# Designing a minibinder for a Bacillus DUF7448 protein

The target is a DUF7448 domain-containing protein from Bacillus.

Target sequence: MDYVAFDVLLGKVLTEIKQDIPDELTFYTSDGSVYKMYHEQDCCESVGIEEIIGELDDLIGSPITMAEEVSQDGPDNDWGSSTWTFYKLATIKGYVTLRWLGESNGYYSESVSFVQVEGEVEEDNKYWILEYHRYGYEYQYEADSKEEALRVGCMREDDGEISMHRLLDPDGNVVMDKQALSHHYVHVWEG

Starting binder sequence: SLERRLEKHKAKLAEIQQFHGFIQARKKATSSQLSKIMYQRKLEGQAKQIKEVKIIIAQLEALLQ

Backbone model:
């Protein structure tokens, strides 16, 4: 995934907006490019869409005529700090404003990421899938072998970076649940 | 080594539990329906991770007894 300026969308025709509100939006374009708007969890912050003004469907099928991003200090609170990030999008059909709220104790990122997704996520190869949690979010690591998945997973768990959840084989079968993964980390993995 | 690993995971558990408390407070304070959904999703993911870390801690404690 590559970070890109939000105005890359100018002139593009969106064919679909996949919505995982309030955490994520994925923008599919007629030229085959794909973009994701989300927050990369750092640790102990909360970042998500707080408000949508307008209709996302108005952005589909016509060229984007406005794509602007503005950040500013968010509301004061006794807990820590906050940031508002506004995205404005338009076509001839209408205007949409997305307002993101990021919150933390002042030490973690409150920003929103906009990235171009690599188009070759699913090749003709199948992978072992290590599912894990990091600061309350679930992620996947694609490995070429069971041994690689376990080596990487145990190393990252020992560093305190992740908490392993399940290991799936290339056919999607659960091979190890949390109990099996934890047993391997505690009793088998040698560091 | 096992003692070091245990203390590291205990520290991680404390960190996640503190974050969970912060998100609970934010969910209670907000009037935004989208924010409530976001906070609830975070609370659920944090609860799952807390259980996972507790499993590791329990196994390490059993080895050290």
């Amino acid at each position: 995934m590559d970070y890109v300026a939000f105005d890359v969308l100018l002139g593009k025709v969106l064919t679909e907006i996949k919505q995982d509100i309030p955490d994520e939006l994925t923008f599919y374009t007629s030229d085959g490019s794909v973009y994701k708007m989300y927050h990369e969890q750092d640790c102990c912050e909360s970042v998500g869409i707080e408000e949508i003004i307008g209709e996302l469907d108005d952005l589909i099928g016509s060229p984007i005529t406005m794509a602007e991003e503005v950040s500013q200090d968010g509301p004061d609170n006794d807990w820590g700090s906050s940031t508002w990030t506004f995205y404005k999008l338009a076509t001839i059909k209408g205007y949409v404003t997305l307002r993101w709220l990021g919150e933390s104790n002042g030490y973690y990122s409150e920003s929103v990421s906009f990235v171009q997704v690599e188009g070759e996520v699913e090749e003709d190869n199948k992978y072992w899938i290590l599912e894990y949690h990091r600061y309350g979010y679930e992620y996947q690591y694609e490995a070429d072998s069971k041994e690689e998945a376990l080596r990487v997973g145990c190393m990252r768990e020992d560093d305190g970076e992740i908490s392993m959840h399940r290991l799936l084989d290339p056919d999607g079968n659960v091979v190890m649940d949390k109990q099996a993964l934890s047993h391997h980390y505690v009793h088998v993995w040698e560091g | 080594s096992l003692e070091r690993r245990l203390e590291k995971h205990k520290a991680k558990l404390a960190e996640i539990q503190q974050f969970h408390g912060f998100i609970q407070a934010r969910k209670k304070a907000t009037s935004s329906q989208l924010s409530k959904i976001m906070y609830q999703r975070k609370l659920e993911g944090q609860a799952k991770q807390i259980k996972e870390v507790k499993i590791i801690i329990a196994q390490l404690e059993a080895l050290l007894q």

Every structure and binding outcome here is a computed prediction, with no measurement behind it.

## Q59A

Problem: What happens when Q59, on the binder's second helix, shrinks to alanine?

Solution: Predicted binding is essentially unchanged. Glutamine hydrogen-bonds to target S182 and rests against S182 and V186, while alanine keeps only the V186 contact. The hydrogen bond appears dispensable. The starting design remains the template.

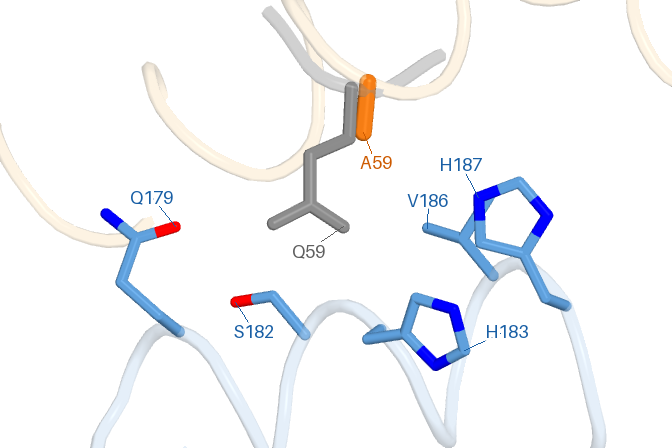
Q59A near target S182 and V186, with the old side chain gray, the new one orange and target residues blue. In every panel, a dashed line is a polar contact in that particular model; the text counts only contacts that most of the models share.

## F22L

Problem: Can leucine replace the aromatic F22 on the first helix?

Solution: Computed binding holds about level. Phenylalanine lies against target W79, which leucine only grazes, and binder K42 loses its hydrogen bond to target Y137. The ring contact seems to contribute little, and the template keeps F22.

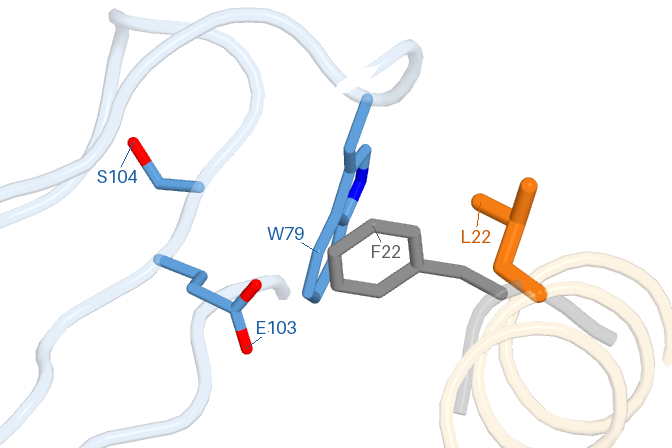
F22L beside target W79.

## E52N

Problem: How does the shorter, neutral asparagine fare at E52 on the second helix?

Solution: Predicted binding is reduced. Glutamate hydrogen-bonds to target H133 and H165 and lies against S163, H165 and K178. Its reach and negative charge plausibly suit these neighbors, but the variant cannot be placed reliably, so the explanation is tentative. E52 stays.

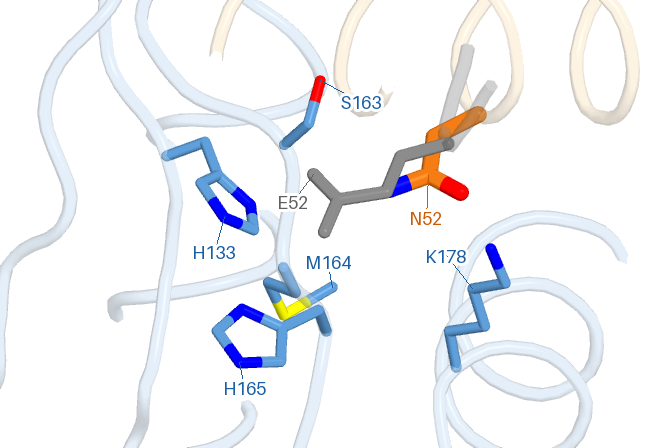
E52N among target H133, H165 and K178.

## I55V

Problem: Does trimming one carbon from I55 on the second helix matter?

Solution: The modelled interaction gets weaker. Isoleucine sits against target Q179, and valine may be too short to do the same. With no dependable binding position for this variant, that remains a guess. The template retains I55.

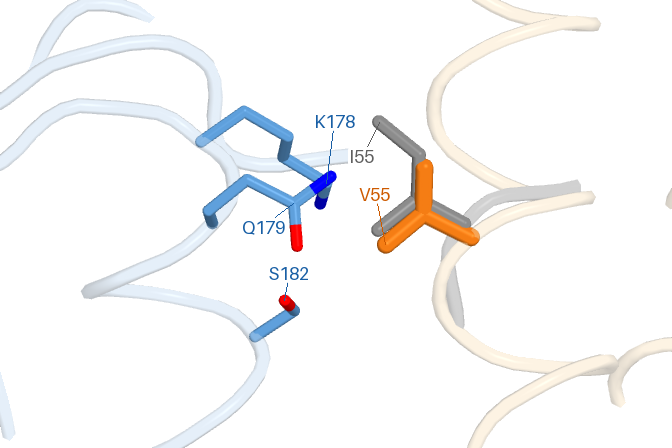
I55V next to target Q179.

## Q49R

Problem: What does a long, positive arginine do at Q49 on the second helix?

Solution: Predicted binding is about the same. Glutamine contacts target H133 and hydrogen-bonds to S163 and the backbone of Y135 and G136. Arginine instead lies against Y135 and G160 and bonds to the G160 backbone. The new contacts may offset the lost ones. Q49 is kept.

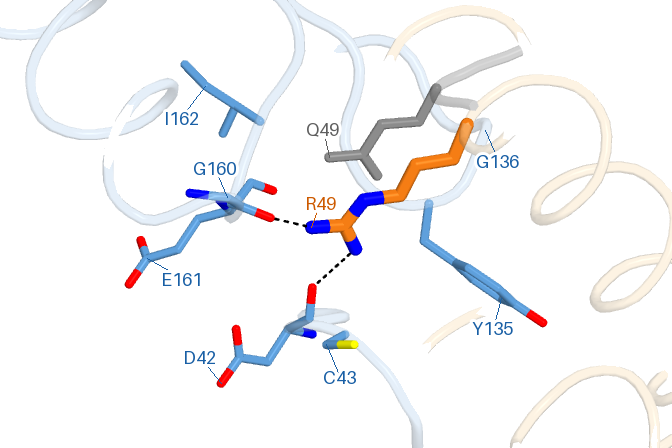
Q49R near target Y135, G136 and G160.

## K42L

Problem: What follows when the charged K42 on the second helix becomes hydrophobic leucine?

Solution: Computed binding goes up sharply. Lysine hydrogen-bonds to target Q41 and Y137 and contacts S46 and Y137. Leucine gives up those bonds and nestles against G136 and Y137, while binder F19 gains contact with target Y135, and binder Q46 with target G136.

A likely reason is that lysine's hydrogen bonds poorly repay the cost of pulling its charge out of water, a cost leucine avoids. This variant becomes the template.

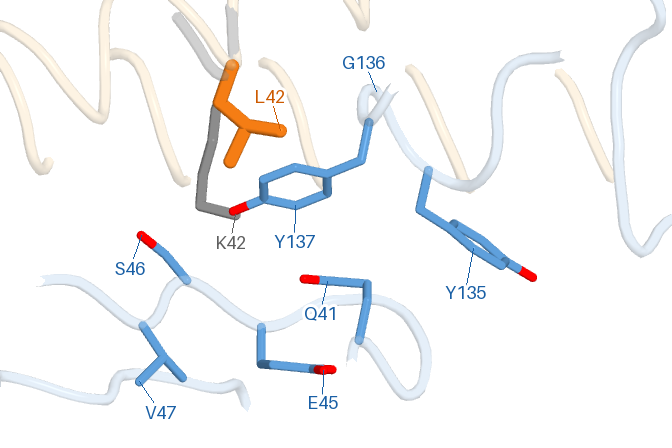
K42L beside target Q41, G136 and Y137.

## I56E

Problem: How is a negative charge received at I56 on the second helix?

Solution: Predicted binding is reduced. Isoleucine fits against target E157, K178, S182 and Y185. Glutamate gains a salt bridge to K178 and a hydrogen bond to S163, but sits close to the negative E157. Repulsion and lost nonpolar contact probably outweigh the gains, and I56 stays.

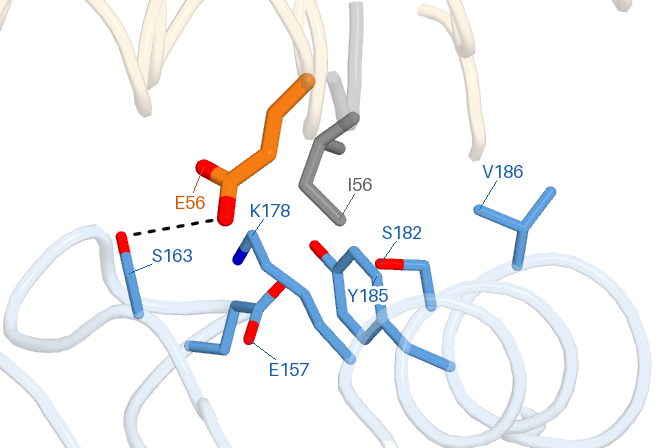
I56E among target E157, S163 and K178.

## I56V

Problem: What about the smaller, nonpolar valine at the same position?

Solution: The modelled interaction is about as strong as the template's. Of isoleucine's partners, valine keeps only target Y185. Together with I56E, this suggests that nonpolar character matters more here than size. The substitution is not carried forward.

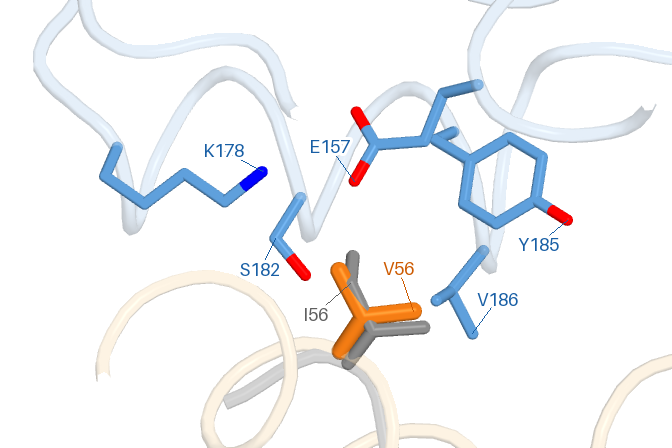
I56V near target Y185.

## R5A

Problem: What is the effect of cutting R5, on the first helix, back to alanine?

Solution: Computed binding goes down. Arginine forms a salt bridge with target D158, lies along Y185 and hydrogen-bonds to its backbone. Alanine trades these for a contact with W189, apparently too little to compensate. R5 remains.

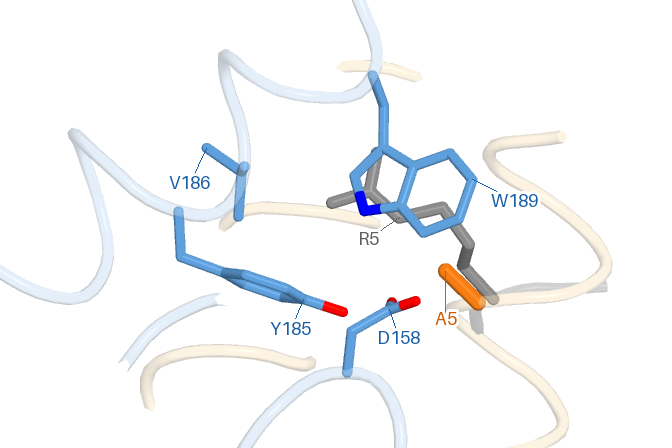
R5A near target D158, Y185 and W189.

## R5Y

Problem: Can a large aromatic tyrosine stand in for R5?

Solution: Predicted binding is greatly reduced. Tyrosine rests against target D158 and W189, without the salt bridge or the bond to the Y185 backbone. Both R5 variants point to a need for arginine's charge and hydrogen bonding, though the contacts do not explain tyrosine's larger drop. The template keeps R5.

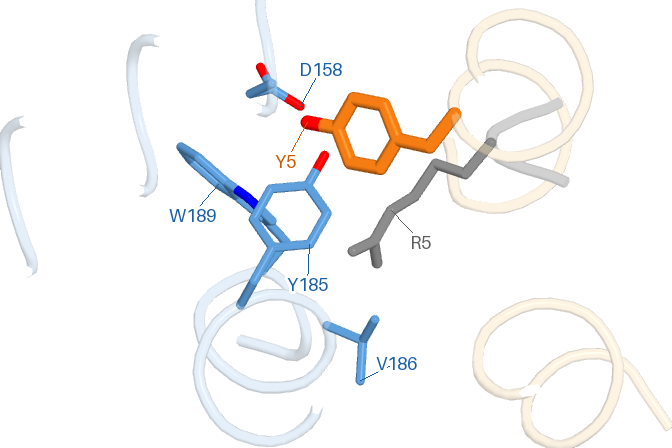
R5Y beside target D158 and W189.

## Q49D

Problem: How does a short, acidic aspartate do at Q49?

Solution: The modelled interaction weakens. Aspartate preserves the hydrogen bonds to target S163 and the Y135 and G136 backbone, but loses glutamine's packing against R134 and S163. A looser fit or the cost of burying a charge may be responsible. Q49 stays.

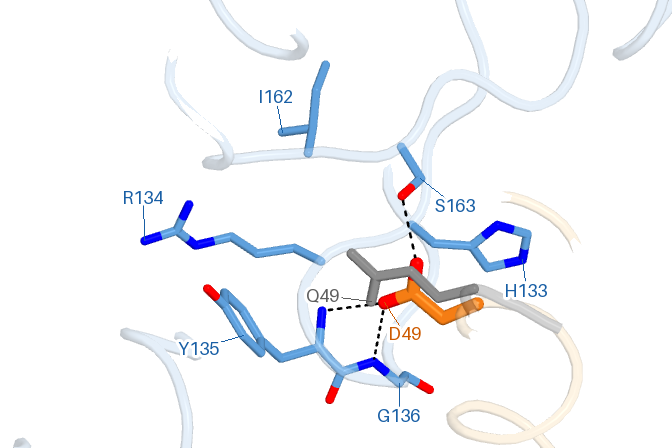
Q49D among target H133, Y135, G136 and S163.

## I55K

Problem: What happens when I55 becomes a flexible, positive lysine?

Solution: Computed binding falls steeply. Where isoleucine sits against target Q179, lysine merely brushes K178, Q179 and S182, and binder I56 loses contact with target E157 and K178. As with valine, a poorer fit is plausible, perhaps worsened by repulsion from K178. I55 is retained.

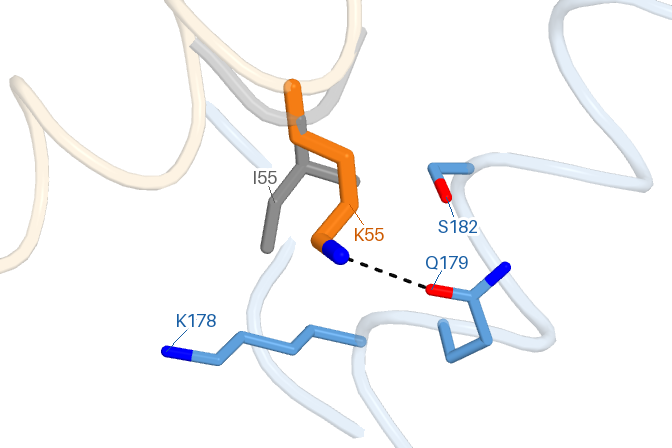
I55K near target K178, Q179 and S182.

## S32N

Problem: What does asparagine do at S32, in the loop between the binder's helices?

Solution: Predicted binding is improved. Like serine, asparagine hydrogen-bonds to the backbone of target E50, and it also packs against that residue. This closer fit may explain the gain, even though binder L34 loses contact with target E51. The variant becomes the template, carrying K42L with it.

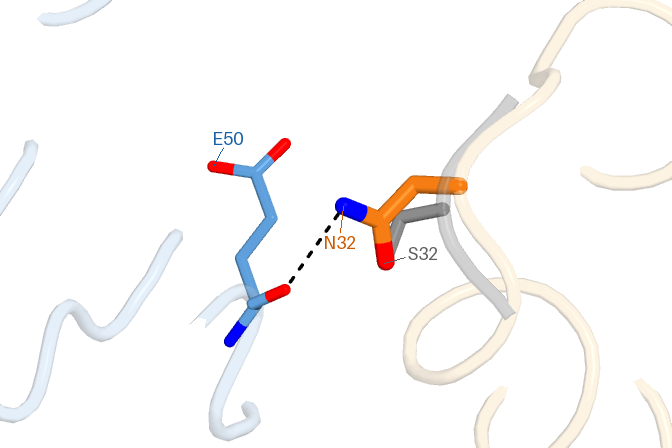
S32N beside target E50.

## Q59G

Problem: What if Q59 loses its side chain altogether?

Solution: Computed binding is essentially unchanged. Glycine drops the hydrogen bond to target S182 and only skims V186. As with alanine, the side chain appears optional, even though glycine generally destabilizes helices. The template keeps Q59.

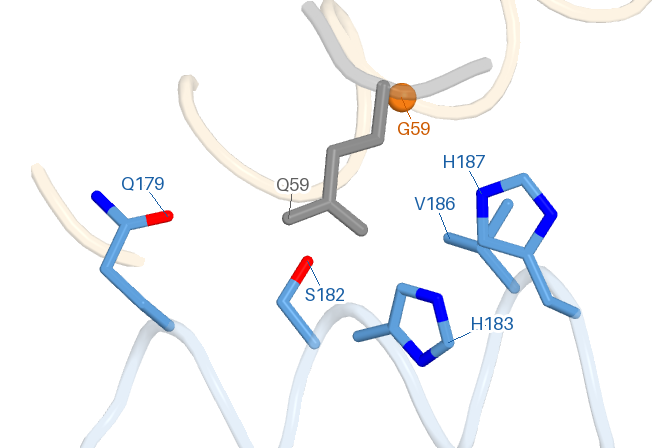
Q59G near target S182 and V186.

## M38E

Problem: How does glutamate compare with the hydrophobic M38 on the second helix?

Solution: The modelled interaction stays about level. Methionine covers target P22, V47 and G48. Glutamate keeps the P22 contact and adds a hydrogen bond to Y137, but approaches the negative D23. Gains and losses may cancel, and M38 stays.

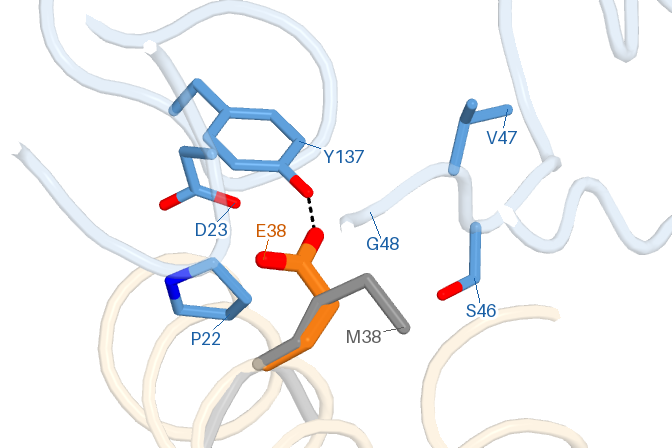
M38E among target P22, D23 and Y137.

## Q49N

Problem: Can asparagine, the same amide on a shorter arm, replace Q49?

Solution: Predicted binding is reduced. Asparagine contacts only target Y135, losing the hydrogen bonds to S163 and the Y135 and G136 backbone. Since aspartate also does worse while arginine holds level, length seems to matter here. Q49 is kept.

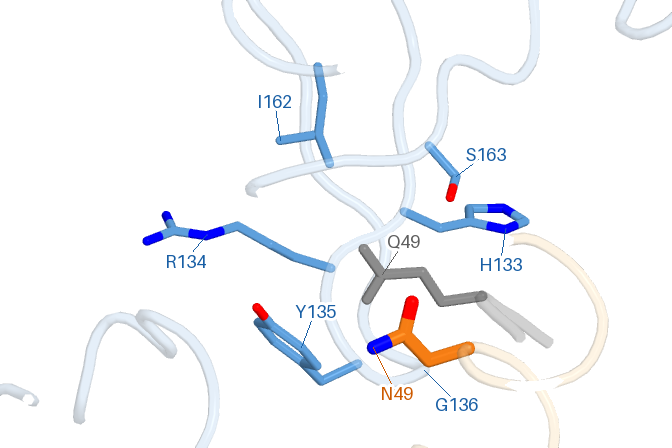
Q49N near target Y135, G136 and S163.

## The final design

The best design combines K42L and S32N. Its predicted binding is much stronger than that of the starting design, and its interface is modelled with confidence.

Final binder sequence: SLERRLEKHKAKLAEIQQFHGFIQARKKATSNQLSKIMYQRLLEGQAKQIKEVKIIIAQLEALLQ

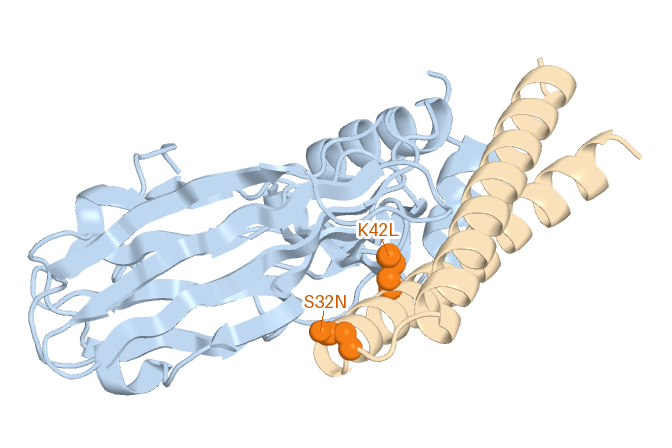
The final complex, with the target pale blue, the binder pale orange and the substituted side chains L42 and N32 as orange spheres.

## What this target wants from a binder

The predictions favor leucine over lysine at binder position 42, against target G136 and Y137, and asparagine at 32, against target E50. They also favor keeping binder R5 for target D158 and Y185, and a long polar residue at 49 near target Y135. Binder position 55 does best with isoleucine beside target Q179, and 56 with isoleucine or valine against target Y185. More tentatively, binder E52 suits target H133 and H165.

Binder positions 22, 38 and 59 tolerate the substitutions tried. Other modelled contacts, including the salt bridges from binder R41 to target D20 and D23 and from binder R26 to target E103, remain untested.

The predictions argue against alanine or tyrosine at binder position 5, short side chains at 49, asparagine at 52, valine or lysine at 55, and a negative charge at 56 beside target E157.